This is a nanobody aimed at ThiS from Streptomycetaceae, a small sulfur-carrier protein in thiamine biosynthesis; the sequence used may be only one domain of it. Every structure and outcome below is a computer prediction, and no binding has been measured. Residues are numbered sequentially along each chain, not by an antibody scheme.

Target: MSASKTASTTGPMTVSVNGEPRQLPGGTTLDLLVAELTPARSGVAAAVNEQVVPRGQWPATPLDDGDRVEVLTAVQGG

Starting nanobody: QVQLQESGGGLVQPGGSLRLSCTASESISNIILMGWYRQISGKERELVARIWIRDGRTDYSDSVKGRFTITRDNTKNTVYLQMNSLKRGDTAVYYCNAQLLVGPDLEEIWGQGTQVTVSS

Predicted structure:
């Protein structure tokens, strides 16, 4: 069952990134978050709420308040 | 500290056009989101339009879709709001807004506002 998330308002939200809270504008998508965390163009994996999100889907993955995001670089994850 | 300079407001007749500009004092490549809010007299400040600086995606309030267009020019550190088919209900103070990440925190920066008056 795919998760359906209501588009967030423009107000700020808080997500967890690798276990640490971070504030984001409402409406931020996963690709935008990853771009702020690392300059790496390849070798980056991301998951939202324990579901791996393929890179091609990052721009279509809106984040919601309270989401848990994990971002891993390929150097550590092979 | 990033500062925002707005220009382009004024008096216009219904059906007319204005173009607002907002120039950041530093490169907007460090800003993730810029946009325009407005405050109609007696109401709370509301989103008009915003643009994601990295990829150019835009959001518009329903009341301005099809009439207003937000664009960016990273080389001039400027975003523009083209306002067409203006209505009396668009009369408001328009504020530029920028949002950037400072570590884990989101910082918001506001311009001082520019008056747009639509009146015959």
């Amino acid at each position: 069952m795919s998760a359906s998330k209501t588009a967030s308002t423009t107000g700020p939200m808080t997500v967890s990134v690798n276990g640490e809270p971070r504030q984001l504008p409402g409406g931020t998508t996963l690709d935008l978050l990853v771009a702020e965390l690392t300059p790496a163009r390849s070798g980056v994996a991301a998951a939202v709420n324990e579901q791996v999100v393929p890179r091609g889907q990052w721009p279509a993955t809106p984040l919601d308040d309270g989401d848990r995001v994990e971002v891993l670089t390929a150097v550590q994850g092979g | 500290q990033v500062q925002l300079q707005e220009s382009g407001g004024g008096l216009v007749q219904p059906g007319g056009s204005l173009r607002l500009s907002c120039t950041a004092s530093e490169s907007i490549s460090n800003i993730i989101l810029m946009g325009w809010y407005r405050q109609i007299s007696g109401k709370e400040r509301e989103l008009v339009a915003r643009i994601w600086i990295r990829d150019g995606r835009t959001d518009y309030s329903d009341s301005v879709k099809g009439r207003f267009t937000i664009t960016r020019d990273n080389t001039k550190n400027t975003v523009y709001l083209q306002m067409n088919s203006l209505k009396r209900g668009d009369t408001a103070v328009y504020y530029c807004n920028a949002q950037l990440l400072v570590g884990p925190d989101l910082e918001e920066i506001w311009g001082q506002g520019t008056q747009v008056t639509v009146s015959s």

The site combines a strand running from the target's Pro21 to Pro25, a loop around Gly26 to Thr29, and a helix carrying Asp31, Leu32, Ala35 and Glu36. It offers greasy patches, exposed backbone and two acidic side chains. In the starting model, the nanobody's Trp52 and Leu106 cover much of the greasy surface, while Arg54 and Arg57 pair with Glu36 and Asp31. The starting design is the first baseline.

## Leu100→Arg and Leu101→Ile

This variant swaps two neighbors in CDR3, and its predicted affinity increases. It becomes the baseline. Position 100 has no steady target contact before or after, and Ile101 keeps Leu101's contact with the target's Glu36. The model also gains a hydrogen bond from the backbone of the nanobody's Gly103 to the target's Arg22. The contacts don't show which swap helps.

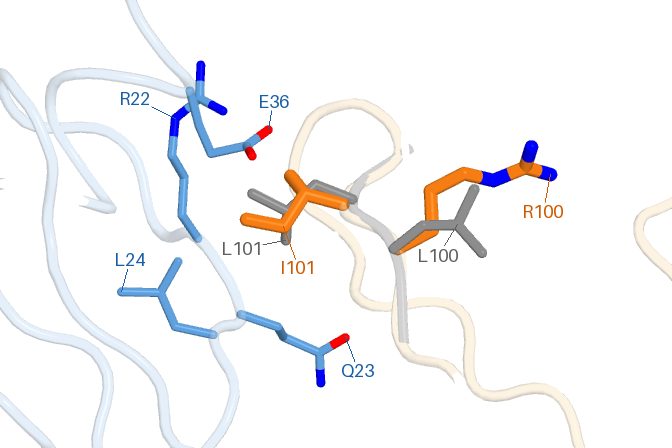
Leu100→Arg and Leu101→Ile, with the old side chains in gray, the new ones in orange and the target's Arg22, Gln23, Leu24 and Glu36 in blue. In every panel, a dashed line is a polar contact in that particular model; a bond that most other predictions lack is treated as absent in the text.

## Asp55→Leu and Leu106→Tyr

With Asp55→Leu in CDR2 and Leu106→Tyr in CDR3, the variant scores far below the baseline, which stays. Asp55 sat near the target's Asp31, a like charge, and Leu55 instead meets Asp31, Leu32 and Ala35. Tyr106 keeps its backbone hydrogen bond to Gln23 but loses Leu106's contacts with Leu24 and Pro25. That loss may outweigh the gain, perhaps because the bulkier, more polar Tyr suits this greasy patch less well.

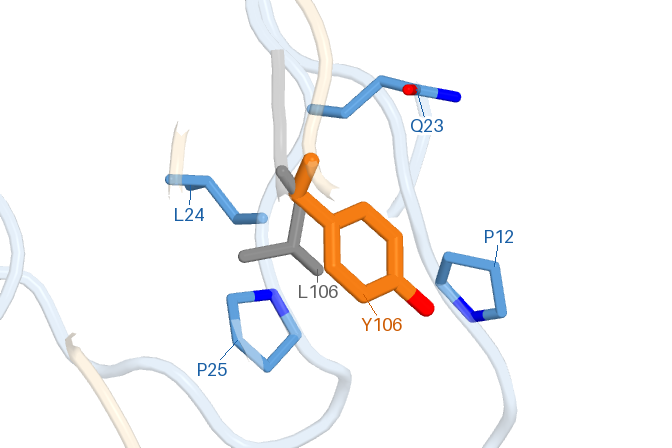
Leu106→Tyr beside the target's Pro12, Gln23, Leu24 and Pro25.

## Leu33→Ile and Arg50→Lys

Swapping Leu33→Ile in CDR1 and Arg50→Lys in CDR2 is predicted to diminish binding sharply, so the baseline stands. Leu33 rested on the target's Pro25; Arg50 touched Thr10 and hydrogen-bonded to the backbone of Gly26. Neither replacement gets a reliable placement in the model. Both swaps are conservative in character, and the contacts don't explain so large a drop.

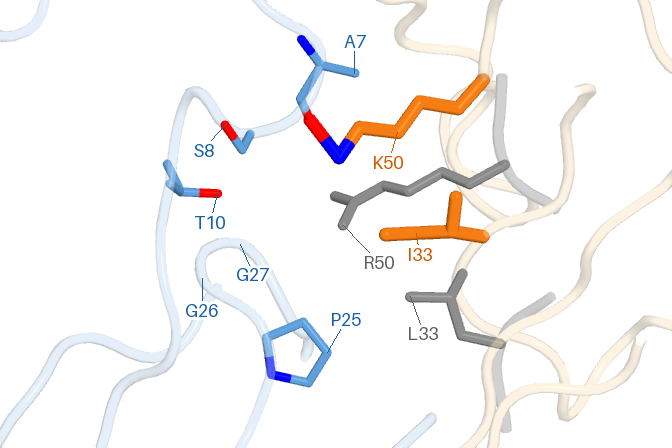
Leu33→Ile and Arg50→Lys near the target's Ala7, Ser8, Thr10, Pro25, Gly26 and Gly27.

## Ile32→Asp, Arg54→Lys and Leu106→Asn

This variant changes one residue in each CDR, and it is predicted to destabilize the complex badly. The baseline is kept. Ile32 touched the target's Pro25 and Glu36, Arg54 lay on Leu32 and Ala35, and Leu106 covered Pro12, Gln23, Leu24 and Pro25. None of the new side chains is placed with confidence. A likely factor is polarity: Asp and Asn give up greasy contact, and Asp also brings negative charge toward Glu36.

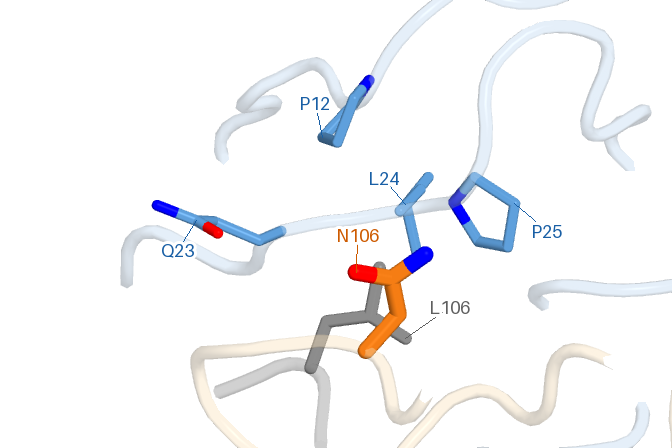
Leu106→Asn against the target's Pro12, Gln23, Leu24 and Pro25.

## Ile31→Phe, Thr58→Ile and Ile101→Leu

Here Ile31→Phe in CDR1, Thr58→Ile in CDR2 and Ile101→Leu in CDR3 are together predicted to boost binding. All three carry forward. Positions 31 and 58 have no steady target contact in either model. Leu101, back to the starting residue, keeps Glu36 and adds the target's Leu24, a natural greasy match. Elsewhere Trp52 gains Gly26 while Gln99 loses Pro25. The credit can't be divided among the swaps.

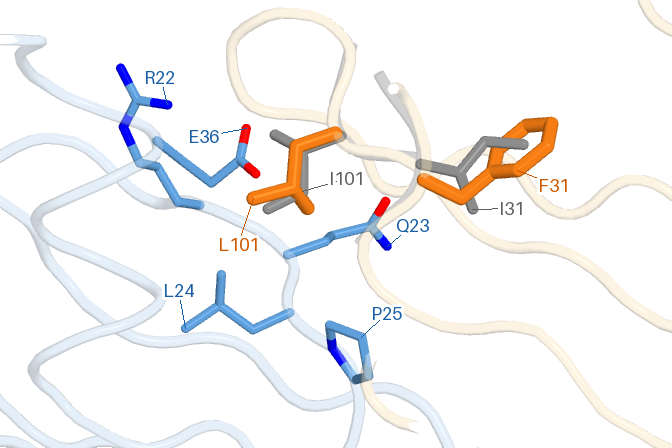
Ile101→Leu and Ile31→Phe, with the target's Arg22, Gln23, Leu24, Pro25 and Glu36.

## Ile32→Val and Arg54→Leu

For Ile32→Val in CDR1 with Arg54→Leu in CDR2, predicted affinity decreases steeply, and the baseline remains. Ile32 rested on the target's Pro25, but Val32 only grazes Pro25 and Glu36. Arg54 spanned Leu32 and Ala35, whereas Leu54 keeps only Leu32. Both new side chains are smaller, which probably costs contact. Arg57 also loses a hydrogen bond to the backbone of Gly27.

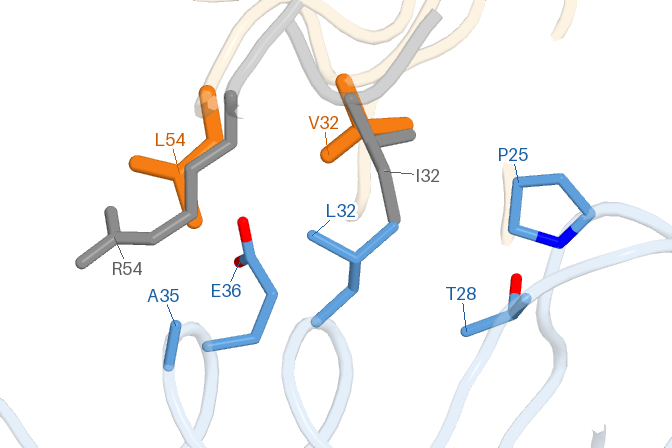
Ile32→Val and Arg54→Leu by the target's Pro25, Thr28, Leu32, Ala35 and Glu36.

## Ile32→Val and Arg54→Val

This variant pairs the same Ile32→Val with Arg54→Val, and it too scores far below the baseline, which is unchanged. Val32 again makes only marginal contact with the target's Pro25 and Glu36, and Val54, like Leu54, reaches Leu32 but not Ala35. A short, uncharged side chain seems a poor stand-in for Arg54, though Ile32→Val accompanies it both times.

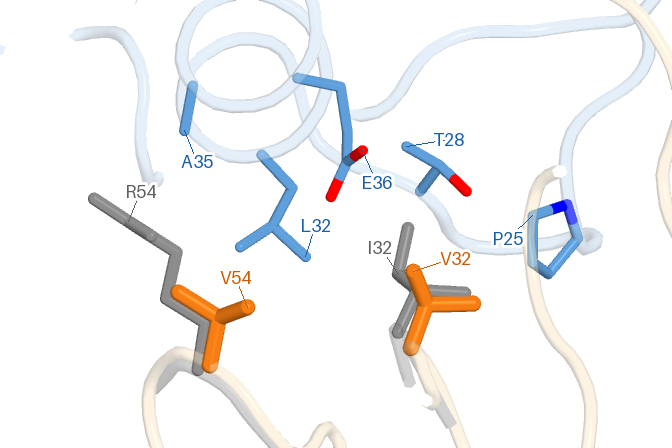
Ile32→Val and Arg54→Val by the target's Pro25, Thr28, Leu32, Ala35 and Glu36.

## Leu101→Phe and Pro104→Trp

Two aromatic swaps in CDR3, Leu101→Phe and Pro104→Trp, are predicted to weaken binding greatly. The baseline holds. Leu101 sat on the target's Leu24 and Glu36; Pro104 touched Arg22 and shared a backbone-to-backbone hydrogen bond with Gln23. The model places neither aromatic ring confidently, and their added bulk may be hard to fit beside the strand.

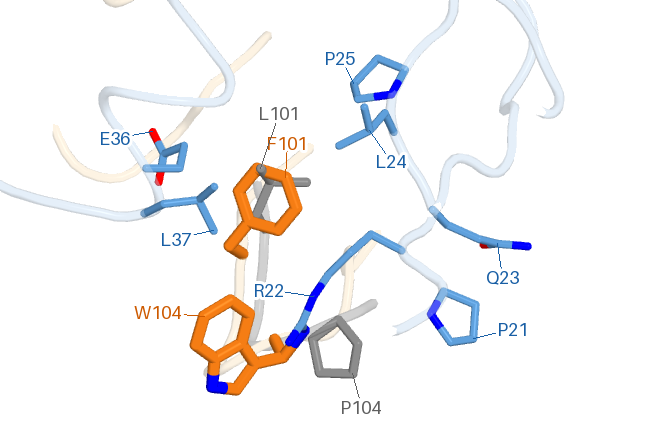
Leu101→Phe and Pro104→Trp near the target's Pro21, Arg22, Gln23, Leu24, Pro25, Glu36 and Leu37.

## Asp55→Lys and Gly103→Asn

Asp55→Lys in CDR2 and Gly103→Asn in CDR3 are jointly predicted to stabilize the complex, and this variant becomes the baseline. Asp55 faced the like charge of the target's Asp31; Lys55 removes that clash and lies on Leu32 and Ala35. Asn103 trades Gly103's backbone hydrogen bond to Arg22 for side-chain contact with it. Arg54 now forms a salt bridge with Glu36, which Ile32 also touches. Relief of the charge clash is a plausible contributor, but the two swaps are not separated.

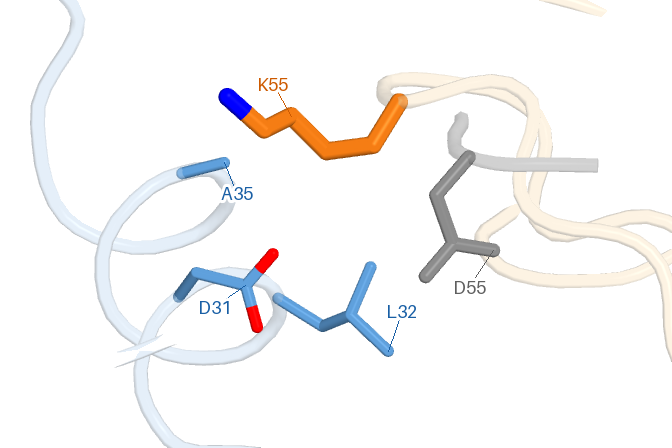
Asp55→Lys with the target's Asp31, Leu32 and Ala35.

## Arg57→Gly, Leu101→Tyr and Leu106→Trp

Predicted affinity falls a long way with Arg57→Gly in CDR2 plus Leu101→Tyr and Leu106→Trp in CDR3, so none is adopted. Arg57 hydrogen-bonded to the target's Thr29 and formed a salt bridge with Asp31. Leu101 covered Leu24 and Glu36, and Leu106 covered Pro12, Gln23, Leu24 and Pro25. All three replacements lack a dependable placement. Gly has no side chain to pair with Asp31, which is probably part of the cost.

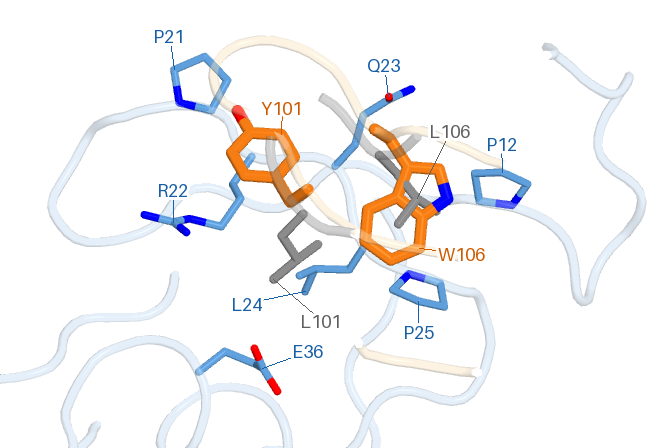
Leu101→Tyr and Leu106→Trp, the variant laid onto the baseline's pose, with the target's Pro12, Pro21, Arg22, Gln23, Leu24, Pro25 and Glu36.

## Arg57→Lys and Pro104→Tyr

With Arg57→Lys in CDR2 and Pro104→Tyr in CDR3, the variant lands far below the baseline in predicted binding and is set aside. Lys57 touches the target's Leu32 but loses Arg57's hydrogen bond to Thr29 and salt bridge with Asp31. Tyr104 keeps the backbone pairing with Gln23 and adds Glu20 and Arg22. Yet the whole pose shifts, and Leu101 loses Leu24 and Glu36. Positive charge alone apparently doesn't replace Arg57, although Tyr104 may share the blame.

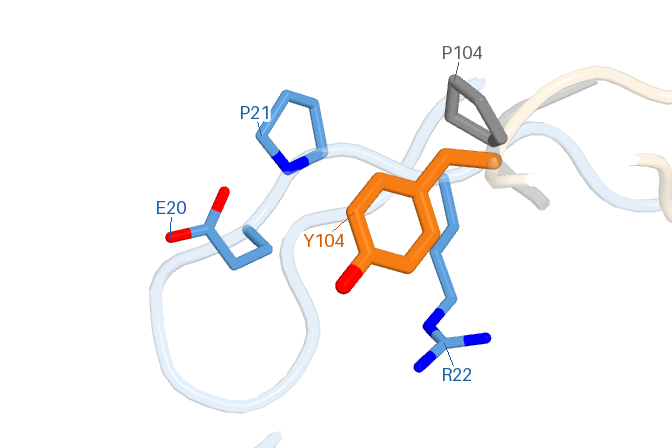
Pro104→Tyr beside the target's Glu20, Pro21 and Arg22.

## Ile32→Asn and Pro104→Trp

Combining Ile32→Asn in CDR1 with Pro104→Trp in CDR3 is predicted to destabilize the complex strongly; the baseline persists. Ile32 contacted the target's Pro25 and Glu36, and Pro104 paired with Gln23 through the backbone. Neither new side chain has a trustworthy position. Polar Asn is likely a weaker partner for Pro25 than greasy Ile.

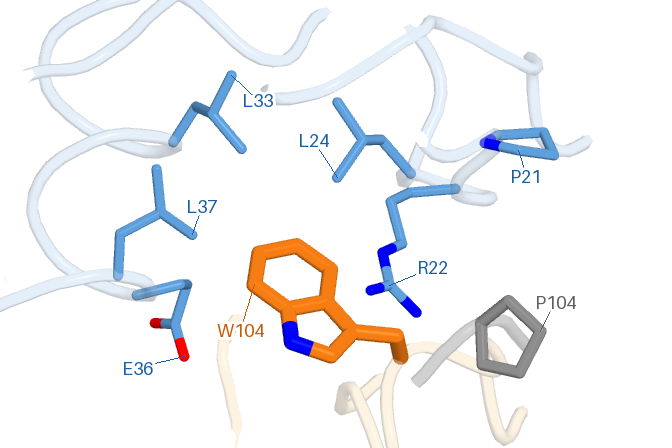
Pro104→Trp near the target's Pro21, Arg22, Leu24, Leu33, Glu36 and Leu37.

## Leu33→Pro and Glu108→Asp

Leu33→Pro in CDR1 and Glu108→Asp in CDR3 make a variant that scores below the baseline, plainly but not drastically. Neither swap is kept. Pro33 still rests on the target's Pro25, and position 108 has no steady contact either way. The losses appear elsewhere: Leu101 leaves Leu24 and Glu36, and Leu106 leaves Pro12. The contacts don't reveal which swap causes this.

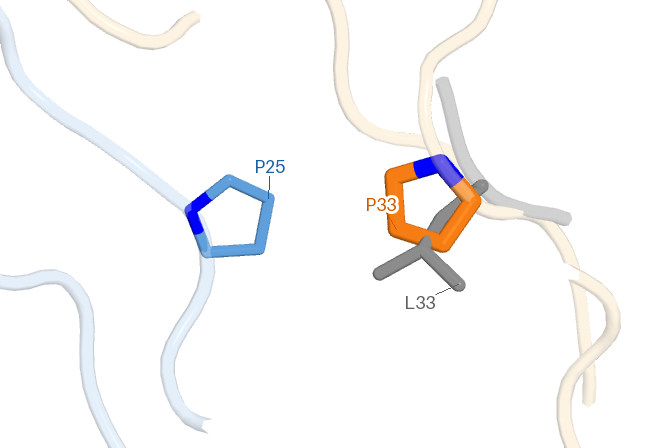
Leu33→Pro against the target's Pro25.

## Trp52→Ser and Arg54→Tyr

Swapping Trp52→Ser and Arg54→Tyr, both in CDR2, is predicted to cut binding severely, and the baseline stays in place. Trp52 spread over the target's Pro25, Gly27, Thr28 and Leu32; Arg54 touched Ala35 and formed a salt bridge with Glu36. Neither replacement is confidently positioned. Ser is far smaller than Trp, and Tyr lacks the positive charge that pairs with Glu36, so both changes plausibly hurt.

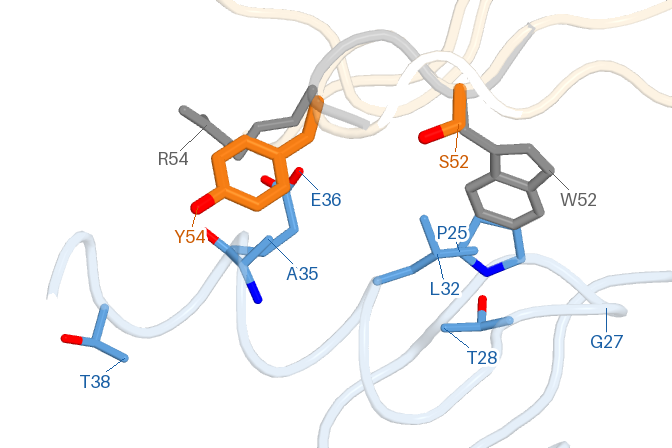
Trp52→Ser and Arg54→Tyr, the variant laid onto the baseline's pose, with the target's Pro25, Gly27, Thr28, Leu32, Ala35, Glu36 and Thr38.

## Leu33→Ala and Trp52→Tyr

Leu33→Ala in CDR1 and Trp52→Tyr in CDR2 bring another large predicted loss of affinity, leaving the baseline as it was. Leu33 sat on the target's Pro25, next to Trp52's broad contact with Pro25, Gly27, Thr28 and Leu32. The model is unsure where either new side chain goes. Both are smaller than the originals, which may leave the surface less well covered, even though Tyr is still aromatic.

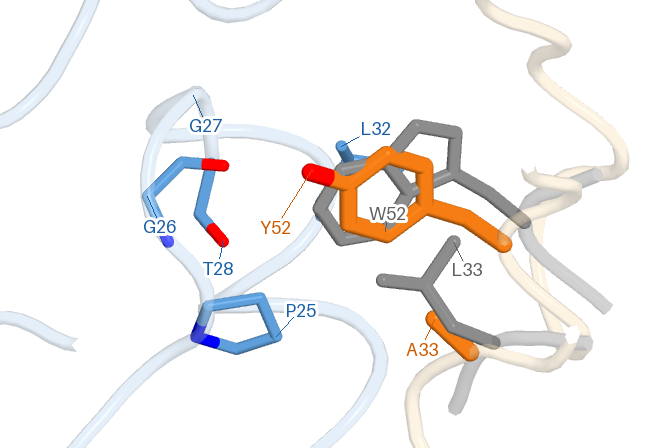
Trp52→Tyr and Leu33→Ala by the target's Pro25, Gly26, Gly27, Thr28 and Leu32.

## Ile32→Tyr and Trp52→His

For Ile32→Tyr in CDR1 and Trp52→His in CDR2, the variant sits far below the baseline in predicted affinity and goes no further. Ile32 had touched the target's Pro25 and Glu36, and Trp52 had covered Pro25, Gly27, Thr28 and Leu32. Neither newcomer is placed reliably. His is smaller and more polar than Trp, a likely handicap on this surface.

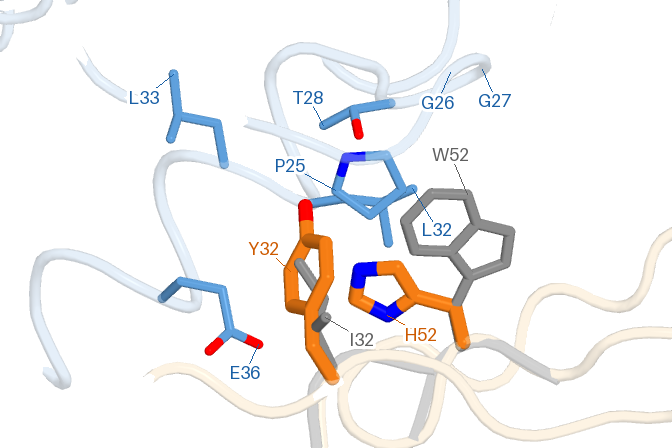
Trp52→His and Ile32→Tyr, the variant laid onto the baseline's pose, with the target's Pro25, Gly26, Gly27, Thr28, Leu32, Leu33 and Glu36.

## Leu101→Val, Leu106→Gln and Glu107→Ser

Three CDR3 swaps, Leu101→Val, Leu106→Gln and Glu107→Ser, are predicted to diminish binding heavily, and the baseline survives. Val101 holds the target's Leu24 and gains Arg22 but drops Glu36. Gln106 loses every steady contact Leu106 had, while Ser107 gains a hydrogen bond to Gln23. The pose shifts, and Pro104's backbone pairing with Gln23 disappears. Polar Gln is probably a poor match for the greasy patch that Leu106 covered.

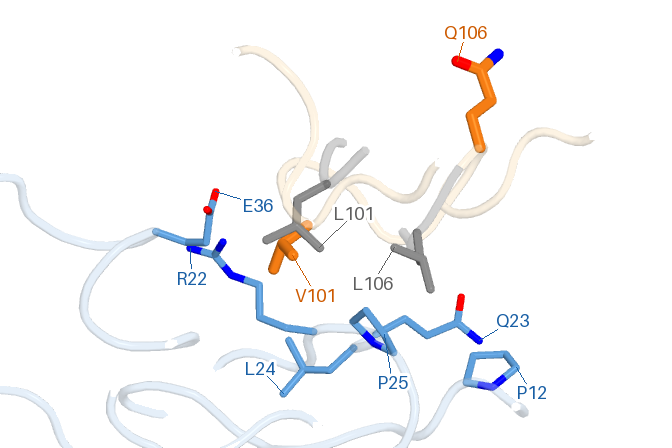
Leu101→Val and Leu106→Gln with the target's Pro12, Arg22, Gln23, Leu24, Pro25 and Glu36.

## The best design

The best design is the Asp55→Lys and Gly103→Asn variant, predicted to bind far better than the start. It differs from the start by Ile31→Phe, Asp55→Lys, Thr58→Ile, Leu100→Arg and Gly103→Asn; position 101 is Leu again.

Final nanobody: QVQLQESGGGLVQPGGSLRLSCTASESISNFILMGWYRQISGKERELVARIWIRKGRIDYSDSVKGRFTITRDNTKNTVYLQMNSLKRGDTAVYYCNAQRLVNPDLEEIWGQGTQVTVSS

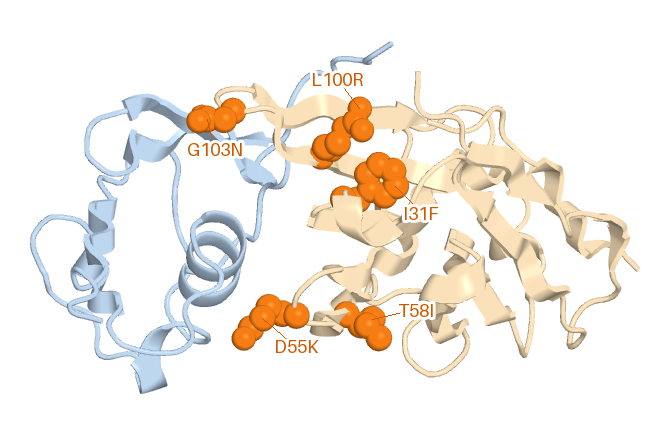
The whole final complex, target in pale blue and nanobody in pale orange, with the side chains that differ from the start as orange spheres.

## What this target wants from a binder

The predictions favor a greasy core framed by positive charge. Nearly every variant combines swaps, so these lessons concern positions, not proven single effects.

Against the target's Pro25 and its surroundings, keep Ile32, Leu33, Trp52 and Leu106. Every replacement tried at these positions came in a variant that lost ground, including close relatives such as Val32 and Tyr52. Polar side chains at 106 look especially unpromising. At 101, Leu and Ile both appear in improved variants, while Phe, Tyr and Val appear only in poor ones.

Toward the acidic helix, the predictions favor Arg54 facing Glu36 and Arg57 facing Asp31. Lys appears in a losing variant at each position, so charge alone may not be enough. At 55, avoid a negative charge near Asp31; Lys is the favored choice, in company with Asn103.

Along the strand, keep Pro104, whose backbone pairs with Gln23, and be wary of large aromatics there. Finally, positions 31, 58 and 100 changed in improved variants without steady target contacts, so their benefit, if any, remains unexplained.